The binder, an antibody Fv, covers a largely acidic stretch of loop, an adjoining helix and a proline-bearing turn on a bacterial TIGR03668 family PPOX class F420-dependent oxidoreductase. Every structure and binding effect here is computed, not measured.

Target: MEISAAVQHFIHSHVVARLATAGDDRQPHVIPFCYAFDGMSFYFVVDEKPKRQTGKPLKRIRNMLENPQVALVIDDYADDWSQLAYVMVRGEAAVVEDEEEYQRALGLLRDRYQQYHSMTLTFPHNAMIRITPRKVNAWGKIGESAGE

Starting binder: VH: EVQLQESGPSLVKPSQTLSLTCSVTGDSLRADDLSWIRKFPGNKLEYMGYILSSGSTYYHPSLKSRISITRDTSKNQHYLQLSSVTTEDTATYYCANLNLRYWGEGTLVTVSA VL: DIVLTQSPATLSVTPGDSVSLSCRASQSVDYRLHWYQQKSHESPRLLIKYVAFRESGIPSRFSGSGSGTDFTLSINSVETEDFGMYFCQQSFDKNRTFGGGTKLEIK

The two are predicted to dock like this:
């Protein structure tokens, strides 16, 4: 899949997206999340480790393991509606199983969010999730945010 | 849907190099990261190693001096080479994607004088 | 290497019986434990991923449970098509390993 330079810039210039998941119960679950995008895949890390000792992953992780089809949206809102824009991505989620990919993705996340530098995030205890885009929809003022 | 198919010789002499090809057809992105697994006589499975879409590889420590996993992305093919084989390397060889959801049919390789 | 010990080595059952297969790890593998079925002359098939999550197309009579070092694959009301080998596999360590297998056979 080829993603235009304008869309890639929009993705990189934003700091929070909304992730939609649904598992076997078909109940939508939507949360804000911090992400990195390497031009091919989105990554996020689950930074809550101790609760895995109870044997149950977080709802968003359980949903993705039951159903890998996910969606995310990144958007701009302004009262001047001529400035509205969004990028919506539908893709497939997977747990990162390779430590080298994990460390690279973590590096990308730490480059974008200084808060992750102070957190102990280790393979394989803190899950890293890869979202592979399958369909990208863009709307509105995508290419104008840079210096305009 | 992705399909994986192993190919190569069924008989290899001791001390030679075993060379196998994994051909990927269909949705090749589902097998961009590819693993090799072998099943010995007696139903014992061994995870041999993998190659990532980046080209980075991991090899089982017991094989590290003898194994090479490579790919040709233009052909959607991955390759296993195992040098200096002995009769202990007789096994059915499989390719599979990294998370072992998609498997090839397997190919029996016998190492015999 | 993380050693996965499967027991029993062989289970002899009549169709309709319910069974449990054990997999024990030499150290914690967290939730990164998976189950595969291999029938005669076939490739392995992923049944259960991440301890408890059935792969698409796997019948609901298969279920998984456990955590850490102790894991169980359960088959509720075994069918004739279920006979074969069952393997656990861990992806916690990049040196991935399989268990020795449990053979499920007709009594």
């Amino acid at each position: 899949m080829e993603i235009s330079a304008a869309v890639q810039h929009f993705i990189h210039s934003h700091v929070v997206a909304r992730l939609a998941t649904a598992g076997d119960d078909r109940q939508p679950h939507v949360i804000p999340f911090c992400y990195a995008f390497d031009g091919m895949s989105f990554y996020f890390v689950v930074d809550e480790k101790p609760k895995r000792q109870t044997g149950k992953p977080l709802k968003r992780i359980r949903n993705m393991l039951e159903n890998p089809q996910v969606a995310l949206v990144i958007d701009d809102y302004a009262d001047d509606w001529s400035q509205l824009a969004y990028v919506m991505v539908r893709g497939e989620a997977a747990v990162v199983e390779d430590e080298e990919e994990y460390q690279r993705a973590l590096g990308l996340l730490r480059d974008r969010y200084q808060q992750y530098h102070s957190m102990t995030l280790t393979f394989p205890h803190n899950a890293m999730i890869r979202i592979t885009p399958r369909k990208v929809n863009a709307w509105g003022k995508i290419g104008e945010s840079a210096g305009e | 849907e992705v399909q994986l198919q192993e190919s190569g010789p069924s008989l290899v002499k001791p001390s030679q190099t075993l060379s196998l090809t994994c051909s990927v057809t269909g949705d090749s992105l589902r097998a961009d990261d590819l693993s090799w697994i072998r099943k010995f006589p007696g139903n014992k499975l061994e995870y041999m190693g993998y190659i990532l879409s980046s080209g980075s590889t991991y090899y089982h420590p017991s094989l590290k001096s003898r194994i090479s996993i490579t790919r040709d992305t233009s052909k959607n093919q991955h390759y296993l080479q195992l040098s200096s084989v002995t009769t202990e390397d007789t096994a059915t060889y499989y390719c599979a994607n990294l998370n072992l959801r998609y498997w090839g049919e397997g190919t029996l390789v016998t190492v015999s004088a | 290497d993380i050693v996965l010990t499967q027991s029993p080595a062989t289970l002899s059952v009549t169709p309709g019986d319910s069974v449990s297969l054990s997999c024990r790890a030499s150290q914690s593998v967290d939730y990164r434990l998976h189950w595969y079925q291999q029938k005669s002359h076939e490739s392995p098939r992923l049944l259960i991923k991440y301890v408890a999550f059935r792969e698409s197309g796997i019948p609901s009579r298969f279920s998984g449970s456990g955590s850490g070092t102790d894991f169980t694959l359960s088959i509720n009301s075994v069918e004739t098509e279920d006979f074969g080998m069952y393997f656990c596999q861990q992806s916690f360590d990049k040196n991935r390993t399989f268990g020795g297998g449990t053979k499920l056979e007709i009594k």

Numbering is sequential along each chain. Binder residues are marked heavy-chain or light-chain; all others are the target's. Each mutant is made from, and compared with, the best design so far, called the baseline.

## Mutant 1

Problem: Heavy-chain R30, in CDR-H1, forms a salt bridge with E92 but lies near the like-charged R134. Is R to L at position 30 harmful or helpful?

Solution: Harmful, the prediction suggests. No reliable binding arrangement emerges. Leucine cannot pair with E92, which may outweigh any relief from repulsion.

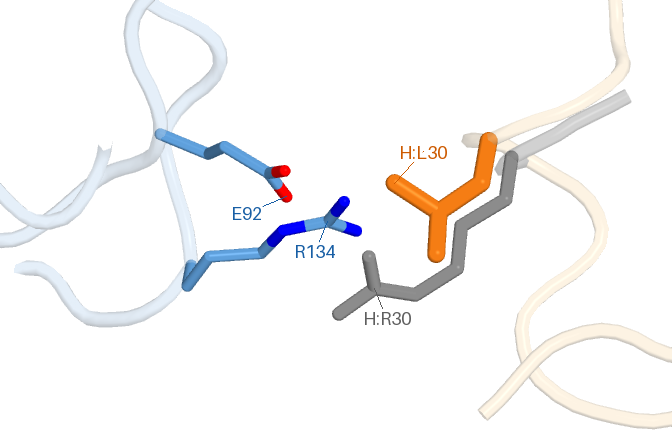
Heavy-chain R to L at position 30 near E92 and R134, with the old side chain gray, the new orange and target residues blue. Dashes in these pictures mark polar contacts in a single prediction; the text counts only contacts that most of the models share.

## Mutant 2

Problem: Heavy-chain L52, in CDR-H2, rests against D98. Would you keep or drop L to T at position 52?

Solution: Keep it; predicted binding improves, making this the baseline. Threonine still touches D98, and light-chain K94 now meets E99, though light-chain Y50 loses its packing against E97. A small polar residue may suit these acidic surroundings better than leucine.

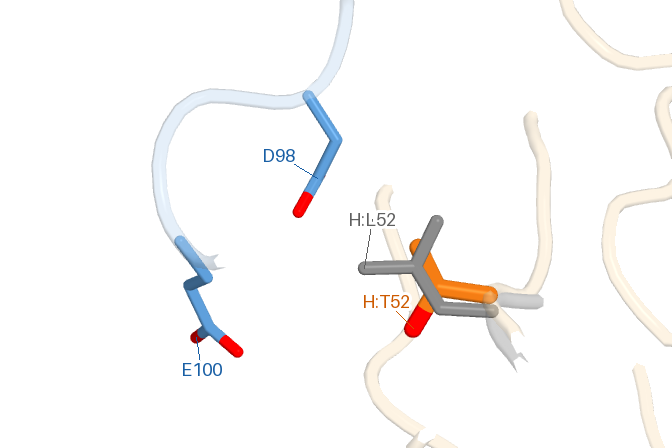
Heavy-chain L to T at position 52, with D98 and E100.

## Mutant 3

Problem: Heavy-chain Y50 hydrogen-bonds to D98, and heavy-chain S54 has no steady partner. Light-chain Y50 lies against L65 and V95 and hydrogen-bonds to E97. Is the binder improved by heavy-chain Y to F at position 50 and S to N at 54, with light-chain Y to L at 50?

Solution: It appears not; predicted binding worsens greatly, with no dependable docking. Both tyrosine hydroxyls are gone, plausibly costing the bonds to the carboxylates, but no single change can be blamed.

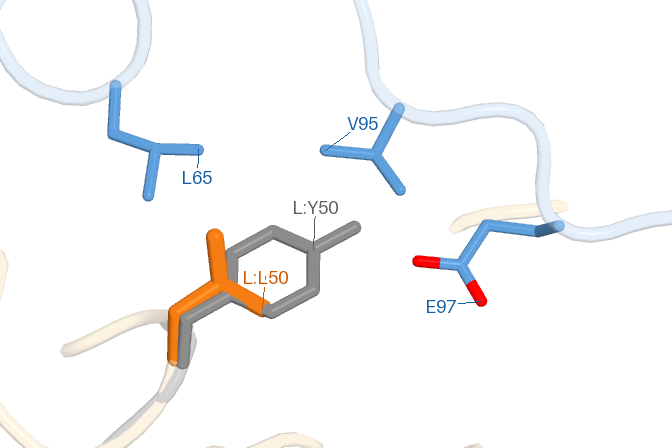
Light-chain Y to L at position 50, overlaid on the earlier pose, with L65, V95 and E97.

## Mutant 4

Problem: Heavy-chain L29 grazes T132 and R134. Light-chain Y50 bonds to E97's side chain, and light-chain R96 to its backbone. Say we engineer heavy-chain L to W at position 29, with light-chain Y to F at 50 and R to F at 96. Gain, loss or no real change?

Solution: A large predicted loss, with the placement left uncertain. Phenylalanine side chains cannot donate either bond to E97, though the bulky tryptophan may also contribute.

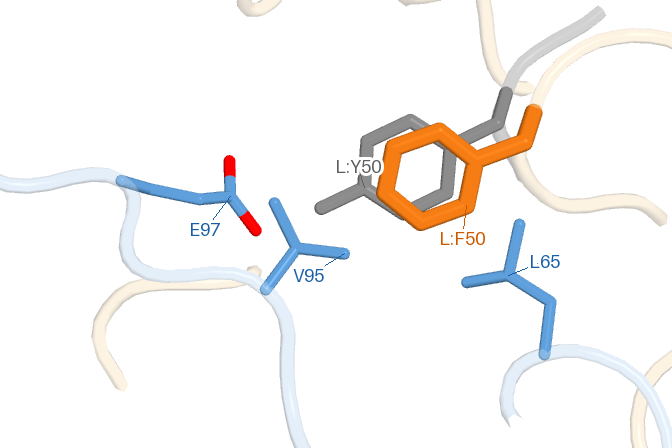
Light-chain Y to F at position 50, with L65, V95 and E97.

## Mutant 5

Problem: Heavy-chain T52 sits against D98. Can T to R at position 52 be regarded as beneficial for engaging the target?

Solution: No, here it is predicted to be strongly detrimental, and no convincing complex forms. Arginine would seem to complement the acidic loop, so the contacts leave this unexplained.

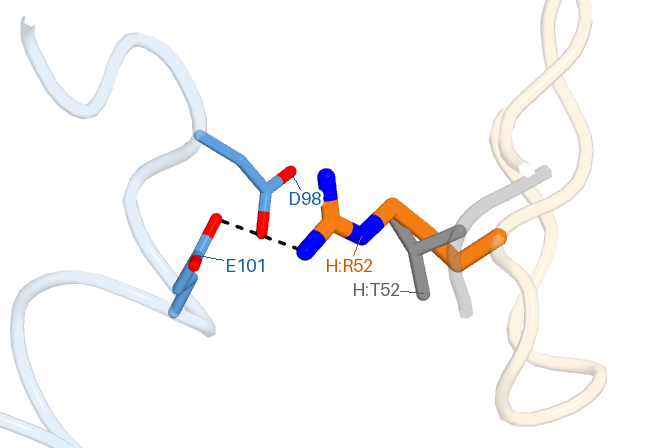
Heavy-chain T to R at position 52, with D98 and E101.

## Mutant 6

Problem: Heavy-chain T52 and Y50 both touch D98. Is heavy-chain T to Y at position 52 harmful or helpful?

Solution: Harmful, as modelled. The new ring lies against D98 and E100, but heavy-chain Y50 loses its hold on D98, and light-chain D30 its hydrogen bond to H125. The rigid ring probably crowds out better contacts.

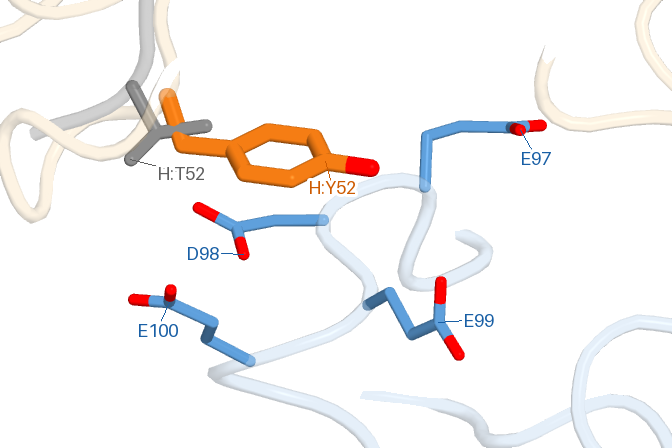
Heavy-chain T to Y at position 52, the old binder overlaid on the new pose, with E97, D98, E99 and E100.

## Mutant 7

Problem: Heavy-chain Y50 bonds to D98, heavy-chain S54 is free, light-chain Y50 bonds to E97, and light-chain F92 covers P124 and H125. Would you keep or drop a mutant with heavy-chain Y to W at position 50 and S to A at 54, plus light-chain Y to Q at 50 and F to G at 92?

Solution: Drop it; predicted binding suffers badly, and no trustworthy fit is found. Several contacts are disturbed together, and glycine leaves no side chain to cover the proline.

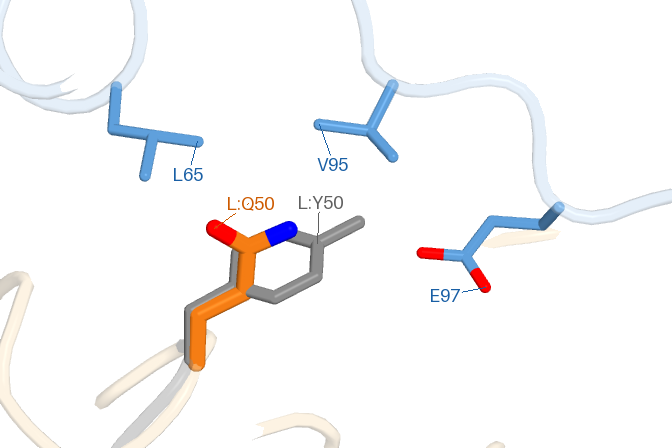
Light-chain Y to Q at position 50, overlaid on the earlier pose, with L65, V95 and E97.

## Mutant 8

Problem: Heavy-chain L29 brushes T132 and R134, heavy-chain S54 is unpartnered, and heavy-chain S56 hydrogen-bonds to E100. Is the binder improved by L to E at position 29, S to R at 54 and S to A at 56?

Solution: It appears not; predicted binding hardly moves, so the baseline stands. Heavy-chain E29 pairs with R134. Heavy-chain R54 pairs with D38 but presses against the positive R104, and the alanine cannot bond to E100. Gains and losses may cancel.

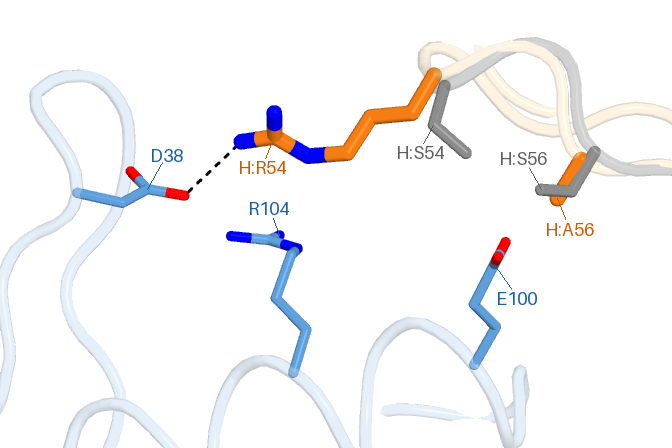
Heavy-chain S to R at position 54 and S to A at 56, with D38, E100 and R104.

## Mutant 9

Problem: Light-chain K49, a framework residue, hydrogen-bonds to the L65 backbone. Say we engineer K to F at position 49. Gain, loss or no real change?

Solution: A predicted loss. Phenylalanine leans on L65, but in this arrangement nonpolar contact apparently does not repay the missing bond.

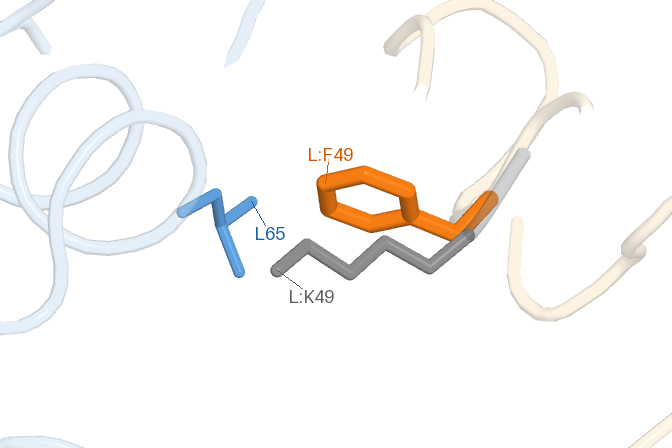
Light-chain K to F at position 49, with L65.

## Mutant 10

Problem: Heavy-chain L29 skims T132 and R134, light-chain Y50 and S91 bond to E97, and light-chain F92 covers P124 and H125. Can heavy-chain L to F at position 29, with light-chain Y to F at 50, S to T at 91 and F to L at 92, be regarded as beneficial?

Solution: No, the set is predicted to be severely detrimental, and the docking is unresolved. Losing the tyrosine hydroxyl is again a suspect, though its neighbours change too.

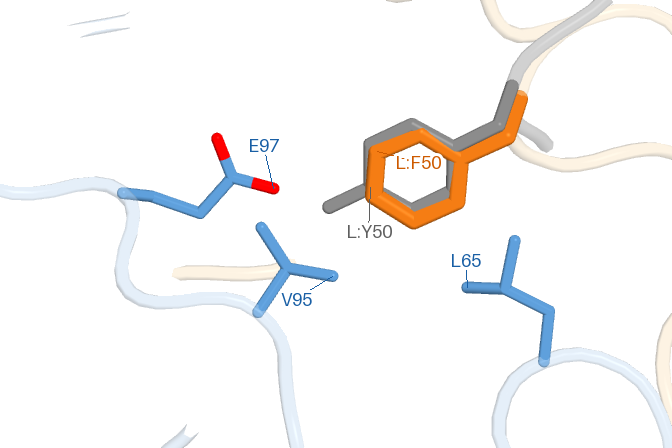
Light-chain Y to F at position 50, with L65, V95 and E97.

## Mutant 11

Problem: Heavy-chain L98, in CDR-H3, only just reaches E97 and D98. Light-chain D30 hydrogen-bonds to H125, and light-chain K94 forms a salt bridge with E99. Is heavy-chain L to F at position 98, with light-chain D to E at 30 and K to Q at 94, harmful or helpful?

Solution: Very helpful, by prediction, and this becomes the baseline. The phenylalanine lies against E97, the glutamate keeps the H125 bond, and the glutamine touches E99 without a salt bridge.

The binder also repositions. Light-chain Y31 meets P57 and L65, and light-chain S67 bonds to the T54 backbone, while light-chain K49 and R96 lose their backbone bonds and light-chain Y50 leaves V95. The new seating may explain the gain, which no one change can claim.

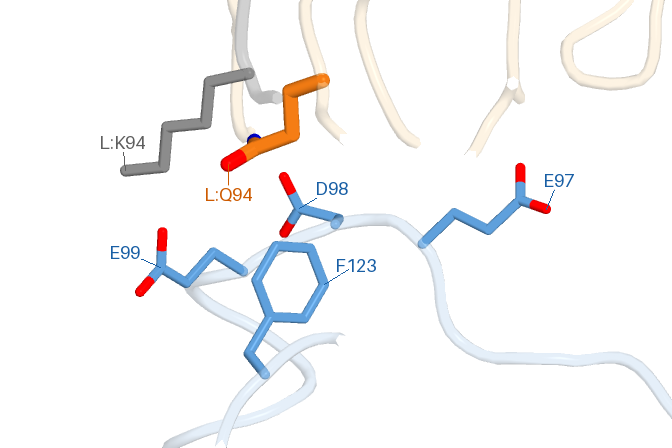
Light-chain K to Q at position 94, with E97, D98, E99 and F123.

## Mutant 12

Problem: Heavy-chain T52 touches D98, light-chain R32 lies against P124 and bonds to its backbone, and light-chain E55 has no steady contact. Would you keep or drop heavy-chain T to R at position 52, with light-chain R to Y at 32 and E to H at 55?

Solution: Drop it; predicted binding falls sharply. Heavy-chain R52 pairs with D98 and E101 but approaches R130, and heavy-chain R30 nears R134. The tyrosine keeps the P124 contacts and adds V95; the histidine stays free. Light-chain Y31 loses L65, and light-chain S67 loses T54. Repulsion and these losses may outweigh the salt bridges.

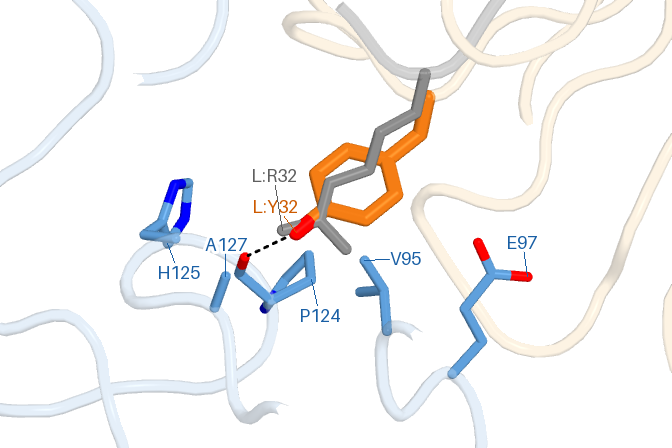
Light-chain R to Y at position 32, with V95, E97, P124, H125 and A127.

## Mutant 13

Problem: Heavy-chain D32 and D33 lack steady contacts, heavy-chain T52 touches D98, and light-chain Y31 rests on P57 and L65. Is the binder improved by heavy-chain D to K at position 32, D to P at 33 and T to R at 52, with light-chain Y to W at 31?

Solution: It appears so; predicted binding improves, giving a new baseline. The tryptophan spreads across P57, I61, L65, V95 and A127, and light-chain Y50 regains packing against V95 and E97. Heavy-chain R52 now pairs with D98 and E100.

The lysine and proline make no steady contact, but removing two aspartates may ease the approach to an acidic target and give the arginine a better setting. The changes share the credit.

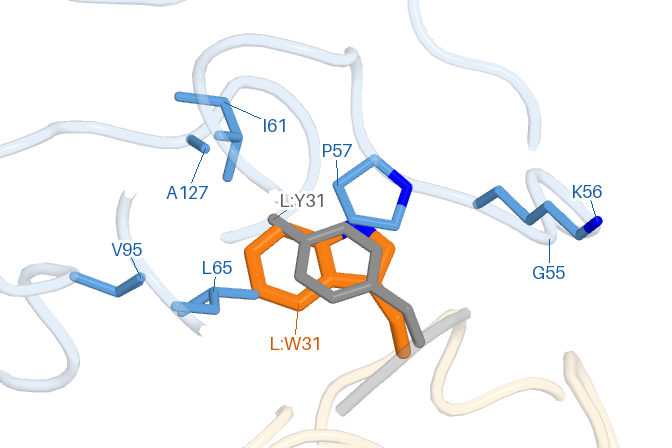
Light-chain Y to W at position 31, with G55, K56, P57, I61, L65, V95 and A127.

## Mutant 14

Problem: Light-chain S28 is free, light-chain E30 bonds to H125, light-chain Y50 contacts L65, V95 and E97, and light-chain F92 covers P124 and H125. Say we engineer S to R at position 28, E to D at 30, Y to Q at 50 and F to H at 92. Gain, loss or no real change?

Solution: A large predicted loss, without a credible bound arrangement. Swapping two broad rings for more polar groups probably weakens packing, though the causes cannot be separated.

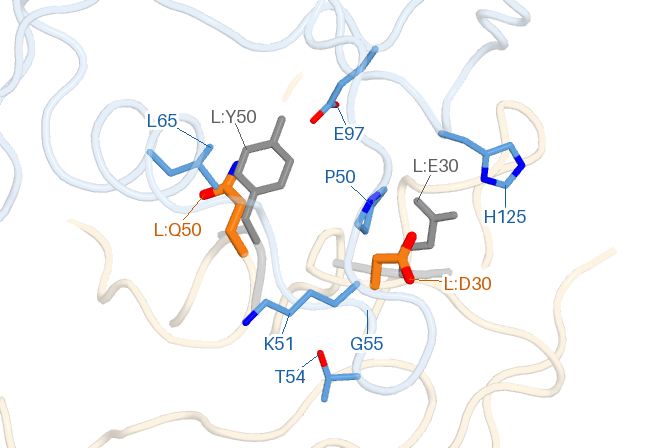
Light-chain E to D at position 30 and Y to Q at 50, with P50, K51, T54, G55, L65, E97 and H125.

## Mutant 15

Problem: Heavy-chain R52 pairs with D98 and E100, heavy-chain F98 lies against E97, and light-chain E30 bonds to H125. Can heavy-chain R to L at position 52 and F to L at 98, with light-chain E to D at 30, be regarded as beneficial?

Solution: No, restoring these starting residues is predicted to be highly detrimental. Heavy-chain L52 touches D98 without salt bridges, heavy-chain L98 loses steady contact, and the shorter aspartate scarcely reaches H125. Light-chain Q94 loses its bond to the E99 backbone, although light-chain R96 regains one to E97's. Lost reach and charge pairing are the likely causes.

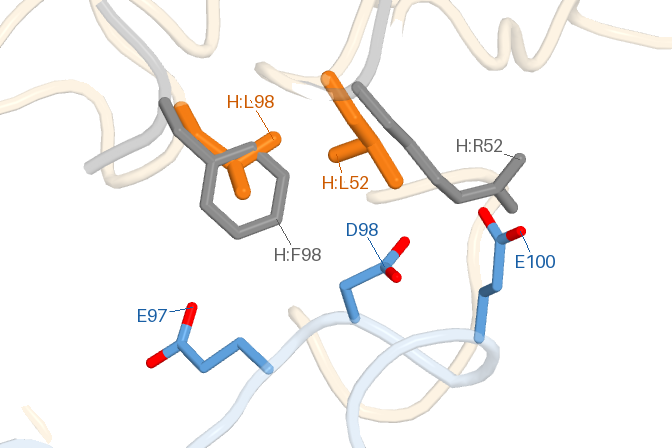
Heavy-chain R to L at position 52 and F to L at 98, with E97, D98 and E100.

## What the target wants

The best design is mutant 13, which carries mutant 11's changes and is confidently modelled to bind far better than the start.

Final binder: VH: EVQLQESGPSLVKPSQTLSLTCSVTGDSLRAKPLSWIRKFPGNKLEYMGYIRSSGSTYYHPSLKSRISITRDTSKNQHYLQLSSVTTEDTATYYCANFNLRYWGEGTLVTVSA VL: DIVLTQSPATLSVTPGDSVSLSCRASQSVEWRLHWYQQKSHESPRLLIKYVAFRESGIPSRFSGSGSGTDFTLSINSVETEDFGMYFCQQSFDQNRTFGGGTKLEIK

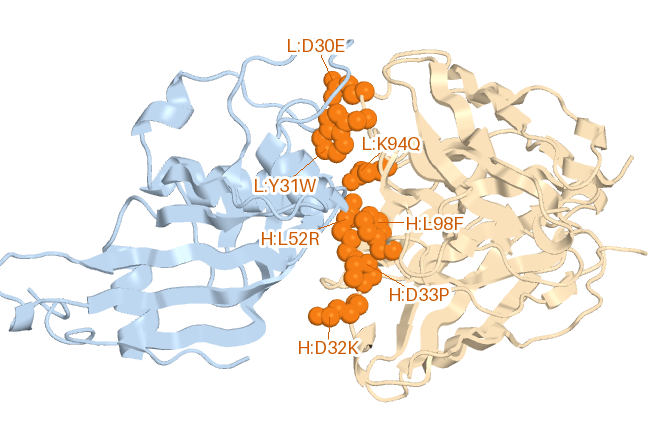
The final complex, target pale blue and binder pale orange, with side chains that differ from the start as orange spheres.

The predictions favor hydrogen-bond donors and positive charge along the acidic loop. E97 takes light-chain Y50, S91 and R96, with heavy-chain F98 alongside. D98 and E100 take heavy-chain Y50, R52 and S56, while neutral light-chain Q94 suffices at E99. The arginine at heavy-chain 52 succeeds only alongside mutant 13's other changes.

They also favor broad rings beside that loop: light-chain W31 across the nonpolar patch around L65, light-chain F53 on the helix, and light-chain F92 over P124 and H125, flanked by light-chain R32 and the long acidic light-chain E30.

Avoid tyrosine at heavy-chain 52, lone hydrophobic replacements for heavy-chain R30 or light-chain K49, and positive charges close to the target's arginines. Above all, keep light-chain Y50: every mutant lacking it fares far worse in prediction, although it is never changed alone.